Minibinder substitutions against an Eracentumvirus S-adenosyl-L-methionine hydrolase-like protein

The binder covers a mostly helical surface of the S-adenosyl-L-methionine hydrolase-like protein from Eracentumvirus, where acidic side chains lie beside aromatic and small nonpolar ones. The 63-residue minibinder meets this surface with four strands and adjoining loops. All structures and outcomes here are model predictions, and none has been tested by experiment.

Target sequence (possibly one domain of the protein): MIAQTIKKAKYTVIASASRSNLTEAANIDRHIDAGFTLSALGYDRHVDVKGFYRETQADFASVELSRAIPVHTLNEVQQLATMYCGAFEQDCILAINNQTGDVWLVNLEGELFAKLGKWTLHTKKDASWNAYTYDGAFYYTAE

Starting binder: MERLRRELERIIEELRRLLPDIEEIFVRITPRGVSIVVILPNYWILIRMDRDFRISIFILRRR

The two are predicted to dock like this:
């Protein structure tokens, strides 16, 4: 669970290696390859999660394999942003300041370029949400 | 598989020759291809090679 993972870390990164234009099998392989890369770079602790995102015009939501990765420094957040945005061609990653609850988007350059709100835990899914993270037990939004 | 292993061995030999300060090399081999992570004092190199032997390289500055 994300809540147990983040208790001792200053930041939590939420990131996916998935690309919407790829097959499920290809995205599973990218997810595994991202895990291998994290381990090689010394990021040993992480939790598999699912990202849920609905485009404004879409009737259905995209579900993507993601990870919650606890880190202790802003430099580590920026390294993970460069890894995911560069090597796995993502537009951005999420960074959560665990002390304030602030949720940021972070780009390839490591820039915290957009504040999304406060990281908020829910026990039940709300049909109105356009984006959330699911860790197998709880739902999380940036409000 | 045998051709993929030979190409992997060549890549590793070339990396060590070109970059004598390599600290570590991590390799993952799958049916879809090969992933290599090269650790140097100041940066990381991520290398992927697919089954058609197409190579992509990404370099990360260590922080």
């Amino acid at each position: 669970m994300i809540a147990q993972t983040i208790k001792k870390a200053k930041y939590t990164v939420i990131a996916s290696a998935s690309r919407s234009n790829l097959t499920e099998a290809a995205n599973i392989d990218r997810h595994i390859d991202a895990g291998f890369t994290l381990s090689a770079l010394g990021y040993d602790r992480h939790v598999d999660v699912k990202g849920f995102y609905r485009e404004t015009q879409a009737d259905f939501a995209s579900v993507e394999l993601s990870r919650a990765i606890p880190v202790h420094t802003l430099n580590e957040v920026q390294q993970l942003a460069t890894m995911y945005c560069g090597a796995f061609e993502q537009d951005c990653i999420l960074a959560i300041n665990n002390q304030t609850g602030d949720v940021w988007l972070v780009n390839l350059e490591g820039e915290l370029f957009a504040k999304l709100g406060k990281w908020t835990l829910h026990t039940k899914k709300d049909a109105s949400w356009n984006a959330y993270t699911y860790d197998g037990a709880f739902y999380y939004t940036a409000e | 598989m045998e051709r993929l292993r030979r190409e992997l061995e060549r890549i590793i030999e070339e990396l060590r020759r070109l970059l004598p300060d390599i600290e570590e090399i991590f390799v993952r081999i799958t049916p879809r291809g090969v992933s290599i992570v090269v650790i140097l004092p100041n940066y990381w190199i991520l290398i992927r090679m697919d089954r058609d032997f197409r190579i992509s390289i990404f370099i990360l500055r260590r922080r």

Substitutions are always in the binder. Each mutant is made from and compared with the parent sequence, meaning the best design up to that point, which is replaced only when a mutant ranks better.

1. R28H ranks worse than the parent sequence. On the binder's first strand, R28 forms salt bridges with target D29 and D33 and lies against target I32, D33 and F36. Histidine is shorter and mostly uncharged, so it is probably a poor partner for these carboxylates. The mutant cannot be placed reliably on the target, which leaves its own contacts unknown.

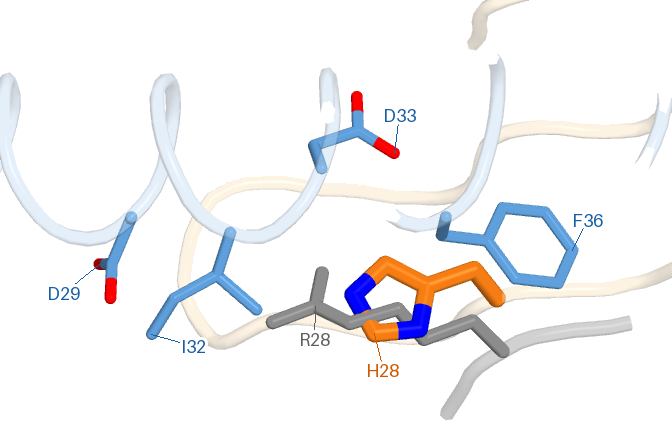
R28H beside target D29, I32, D33 and F36, with the old side chain in gray, the new one in orange and target residues in blue. Throughout, dashed lines are the polar contacts of just the one model drawn; the discussion ignores those that don't recur across predictions.

2. R28A is disfavored by the calculation. Alanine removes both the charge that pairs with target D29 and D33 and the long chain that covers target I32 and F36. Again the model finds no dependable binding arrangement. Either loss could be responsible, and the binder keeps R28.

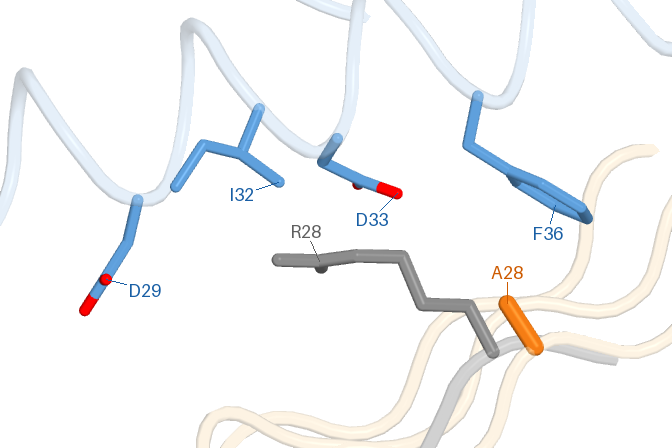
R28A with target D29, I32, D33 and F36.

3. F58L leaves the ranking essentially unchanged. On the fourth strand, binder F58 rests against target G86 and A87, and leucine touches the same residues. Glycine and alanine offer a shallow surface that an aliphatic side chain can apparently cover about as well as a phenyl ring. The parent sequence stays.

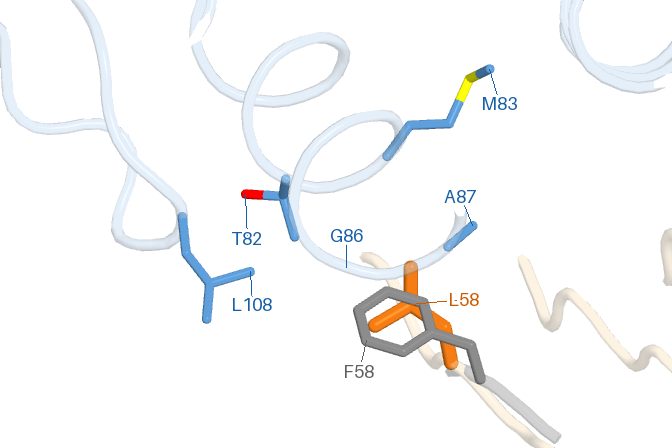
F58L with target T82, M83, G86, A87 and L108.

4. S35Y is predicted to diminish binding sharply. Binder S35, on the second strand, hydrogen bonds to target D33 and sits against target F36. Tyrosine also has a hydroxyl, but carries it at the end of a large ring that may not fit where serine does. Crowding remains an inference, because the mutant's position on the target is uncertain.

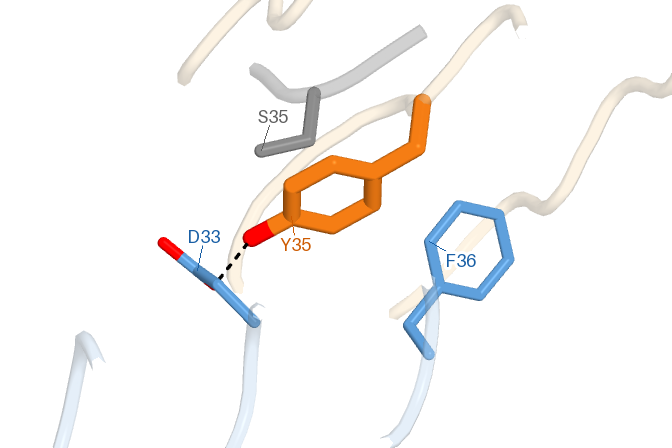
S35Y with target D33 and F36.

5. R32F ranks far better and becomes the parent sequence. In a binder loop, R32 touches target A25 and D29 without forming a salt bridge. Phenylalanine keeps those contacts and adds target A26, while binder V37 loses touch with target F36. A flat, nonpolar ring probably suits the exposed alanines better than a flexible, charged chain does, even with an aspartate close by.

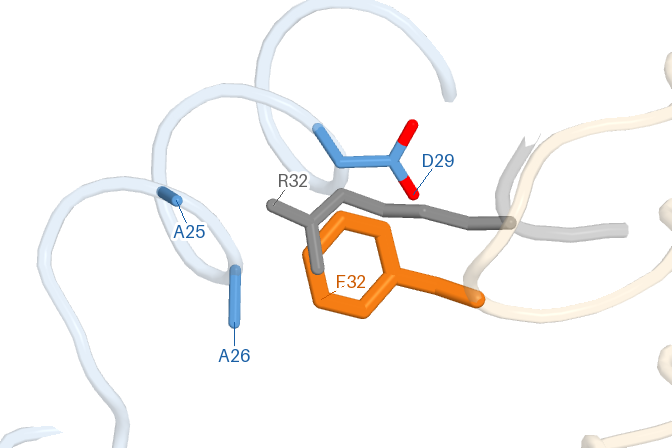
R32F with target A25, A26 and D29.

6. R28K+I39V is strongly disfavored. Lysine still lies along target I32 and F36, but the salt bridges to target D29 and D33 are gone. On the second strand, binder I39 only grazes target A40 and L41, and valine grazes A40 alone. Nearby contacts shift too, with binder V37 moving from target T37 to F36. The lost salt bridges are the likelier cause, suggesting that positive charge needs arginine's reach and geometry here, but neither substitution is tried alone.

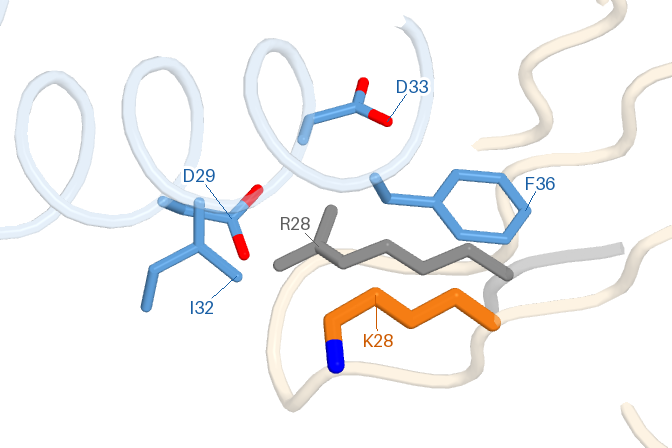
R28K with target D29, I32, D33 and F36.

7. For F32M+L46V, the calculation predicts much diminished binding. Methionine in the binder loop retains target A25 and D29 but gives up A26. On the third strand, binder L46 contacts target T37 and M83, whereas the shorter valine touches target A87 instead. Both positions stay hydrophobic, so shape and reach seem to matter, although the penalty cannot be divided between them.

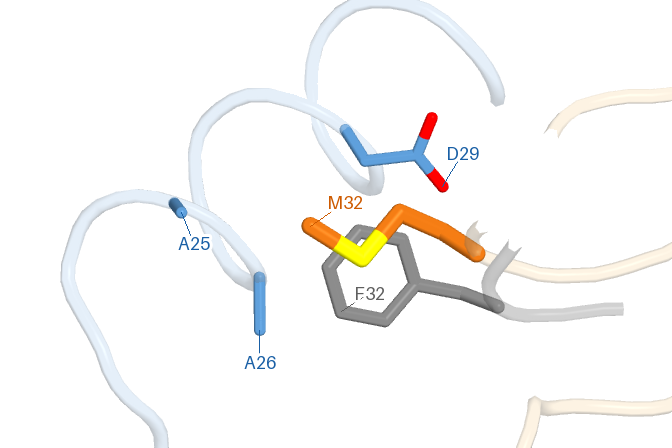
F32M with target A25, A26 and D29.

8. W44F is favored by the calculation and is carried forward. Binder W44, on the third strand, contacts target L41, Y43 and Q79. Phenylalanine keeps L41 and Q79 and no longer reaches Y43. The contacts alone do not explain the gain, though the bulky indole may be slightly awkward to accommodate here.

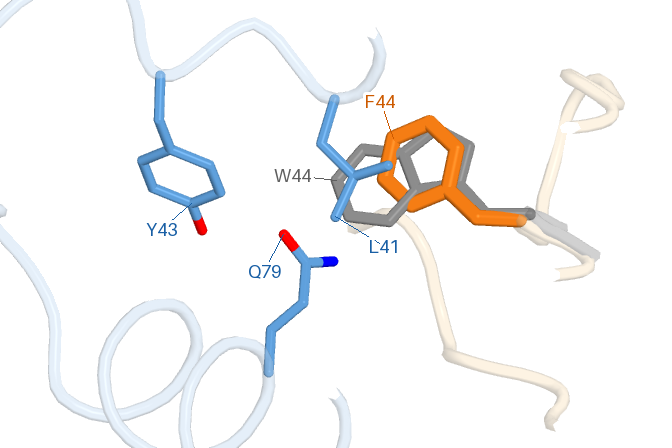
W44F with target L41, Y43 and Q79.

9. T30N ranks worse, so the parent sequence is retained. Threonine and asparagine at this first-strand position both touch target D29, and the mutant adds a contact between binder V37 and target F36. Nothing in these contacts accounts for the decline. One possibility is that threonine, being branched at its beta carbon, supports the strand better.

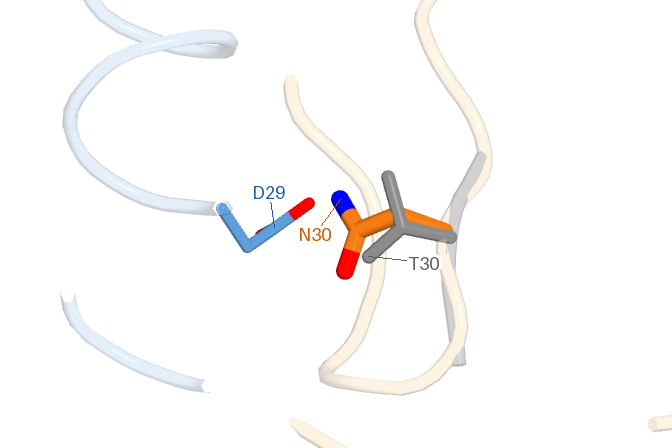
T30N with target D29.

10. F58Y makes no appreciable difference to the ranking. Tyrosine covers target G86 and A87 as phenylalanine does, and its hydroxyl finds no hydrogen-bond partner on the target. Together with the leucine mutant, this suggests a fairly tolerant position. The parent sequence keeps F58.

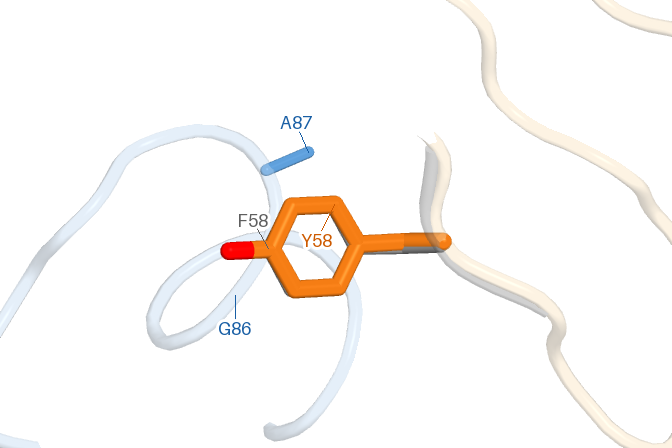
F58Y with target G86 and A87.

11. With F44H, predicted binding stays about the same, and the substitution is not adopted. Histidine holds on to target L41 but loses Q79. Meanwhile, binder L60 trades target M83 for L41, and binder R63 gains hydrogen bonds to the backbone of target L41 and G42. These adjustments may offset the loss, or position 44 may simply contribute little.

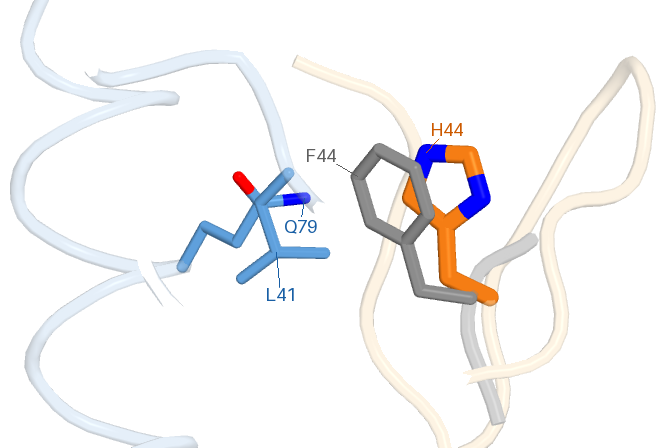
F44H with target L41 and Q79.

12. L60Y+R63Y is predicted to diminish binding. Binder L60, on the fourth strand, nestles against target Q79, T82 and M83. Of these, tyrosine keeps only T82, and it hydrogen bonds to the backbone of target A87. At the binder's tail, R63 merely brushes target N75, while Y63 contacts target N75 and Q79 and hydrogen bonds to Q78 and, through the backbone, to Q79. Elsewhere, binder R61 loses its backbone hydrogen bond to target Q79, and binder S35 loses contact with target F36. The new polar contacts may not repay the lost packing, but the two substitutions cannot be judged separately.

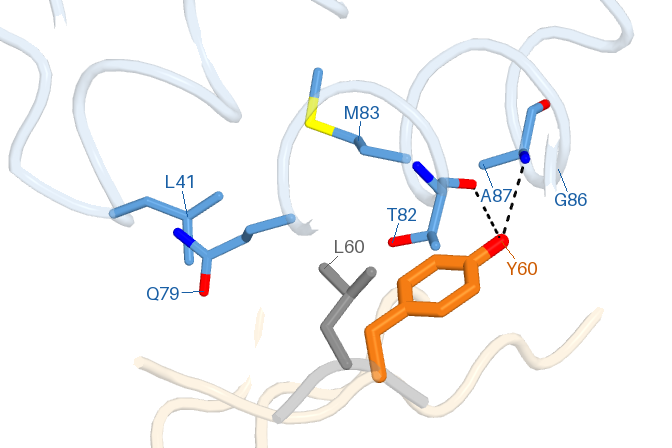
L60Y with target L41, Q79, T82, M83, G86 and A87.

13. L46A ranks far worse. In the parent sequence, binder L46 spans target T37 and M83, linking two helical parts of the site. Alanine is too short to do this and would probably leave a gap in the interface. The model cannot settle on a trustworthy complex for this mutant. The result fits the earlier decline with valine, and here position 46 is changed on its own.

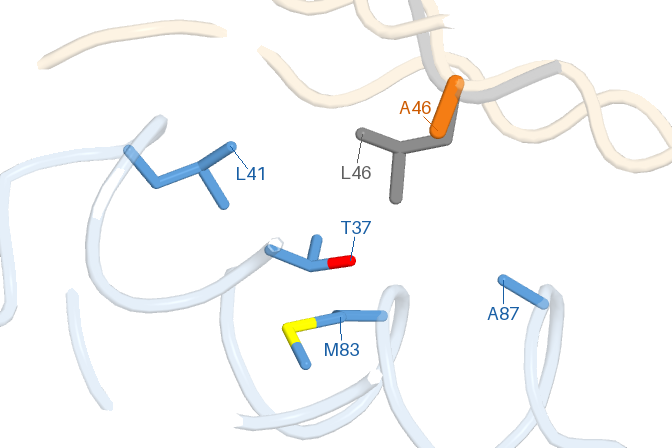
L46A with target T37, L41, M83 and A87, the mutant overlaid on the pose of the parent sequence.

14. F44S+I59G ranks about level with the parent sequence, which stays in place. Serine loses target Q79 and only skims L41, which binder L60 now contacts. On the fourth strand, binder position 59 has marginal contact with target T82 as either isoleucine or glycine. Unless the effects cancel, neither side chain is essential. The earlier benefit of W44F may therefore owe more to removing tryptophan than to adding phenylalanine.

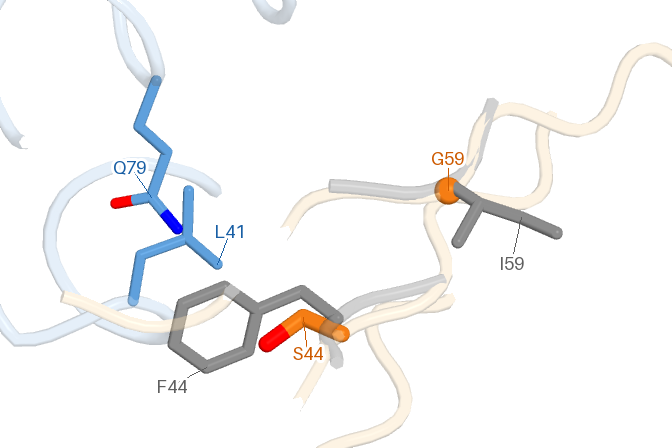
F44S+I59G with target L41 and Q79.

15. F26N is neither favored nor disfavored, and is not carried forward. Binder F26 lies on the first strand against target F36 and A40, and asparagine maintains both contacts despite being smaller and polar. Binder T30 also gains a hydrogen bond to target D29. The parent's aromatic pairing with target F36 looks useful but seems dispensable in the calculation.

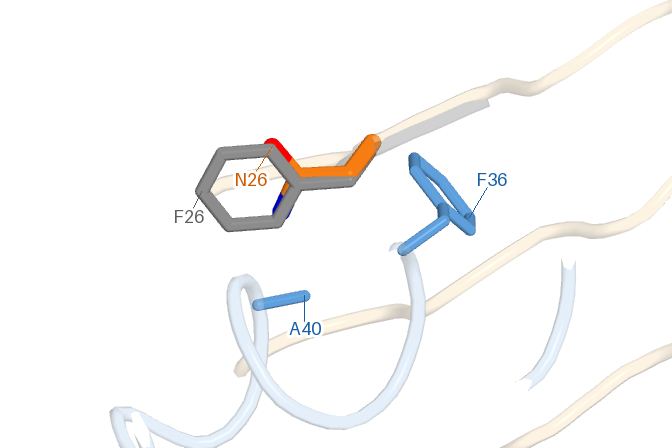
F26N with target F36 and A40.

16. R28E+R61A is predicted to diminish binding greatly. Glutamate puts a negative charge near target D29 and D33, loses the salt bridges and retains only the contact with target F36. Binder T30 also loses target D29, and binder F32 loses target A25 and A26. On the fourth strand, alanine preserves the backbone hydrogen bond from binder position 61 to target Q79. Charge repulsion at position 28 is the most plausible explanation, though a contribution from R61A cannot be excluded.

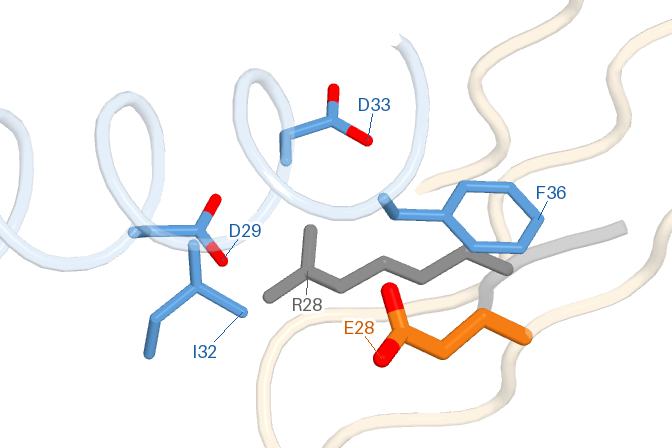
R28E with target D29, I32, D33 and F36.

17. R28H, now made in a parent sequence carrying R32F+W44F, ranks far worse. This time the contacts can be read: histidine touches target I32, D33 and F36 and hydrogen bonds to D33, but forms no salt bridge. Binder T30 gains a hydrogen bond to target D29, and binder S35 loses target F36. Since position 28 keeps its packing partners, the missing charge pairing is the likely cost.

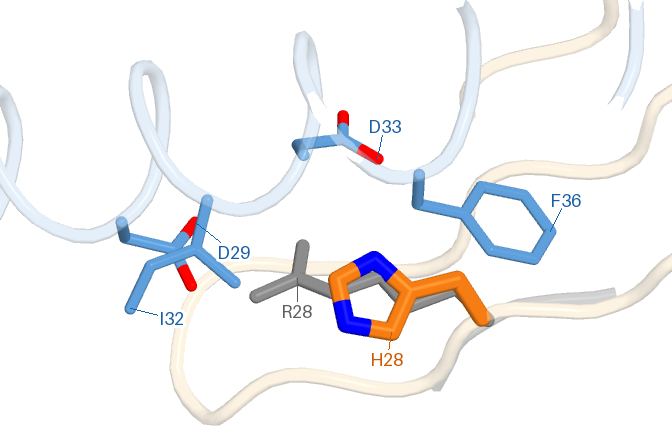
R28H with target D29, I32, D33 and F36.

18. R48K+F58W is predicted to boost binding and becomes the parent sequence. On the third strand, binder R48 forms a salt bridge with target D33, hydrogen bonds to the backbone of target A87 and touches target F88, but it also lies near the like-charged target R30. Lysine keeps the salt bridge and the F88 contact, rests against A87 without the hydrogen bond, and avoids the close approach to R30. Tryptophan still covers target G86 and A87 and extends to target L108. Reduced repulsion, wider nonpolar contact or both could explain the gain.

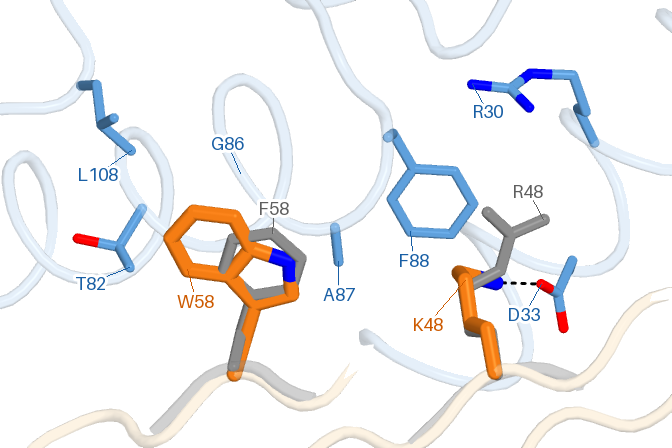
R48K+F58W with target R30, D33, T82, G86, A87, F88 and L108.

The best design overall carries R32F+W44F+R48K+F58W. It ranks far better than the starting binder, and its interface is predicted with confidence.

Final binder: MERLRRELERIIEELRRLLPDIEEIFVRITPFGVSIVVILPNYFILIKMDRDFRISIWILRRR

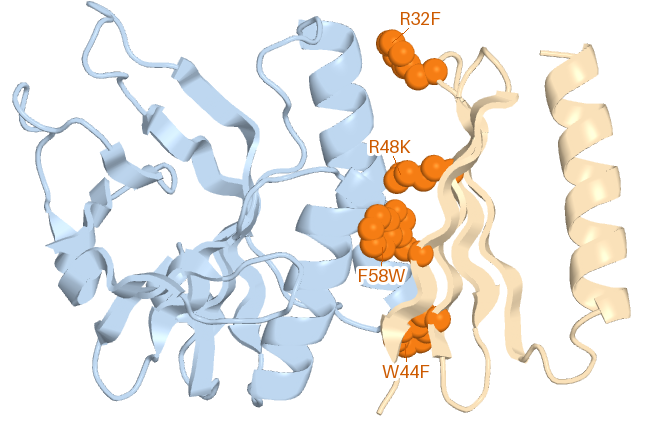
The final complex, with the target in pale blue, the binder in pale orange and side chains that differ from the start as orange spheres.

At the target's acidic patch, the predictions favor arginine at binder position 28, pairing with target D29 and D33 while lying over I32 and F36. Every mutant that replaces it ranks lower, including the one with lysine. Beside it, they favor serine over tyrosine at binder position 35 and threonine over asparagine at 30. On the nonpolar surface, they favor phenylalanine at binder position 32 to cover target A25 and A26, and leucine at 46 to span target T37 and M83.

Lysine at binder position 48, paired with target D33, and tryptophan at 58, reaching target L108, are favored as a combination. Leucine at binder position 60 fits target Q79, T82 and M83, although its value is not isolated. Binder positions 26 and 44 tolerate smaller polar residues, but tryptophan at 44 is disfavored relative to phenylalanine. The main things the predictions advise against are losing the salt bridges from binder position 28, adding bulk at 35 and shortening the side chain at 46.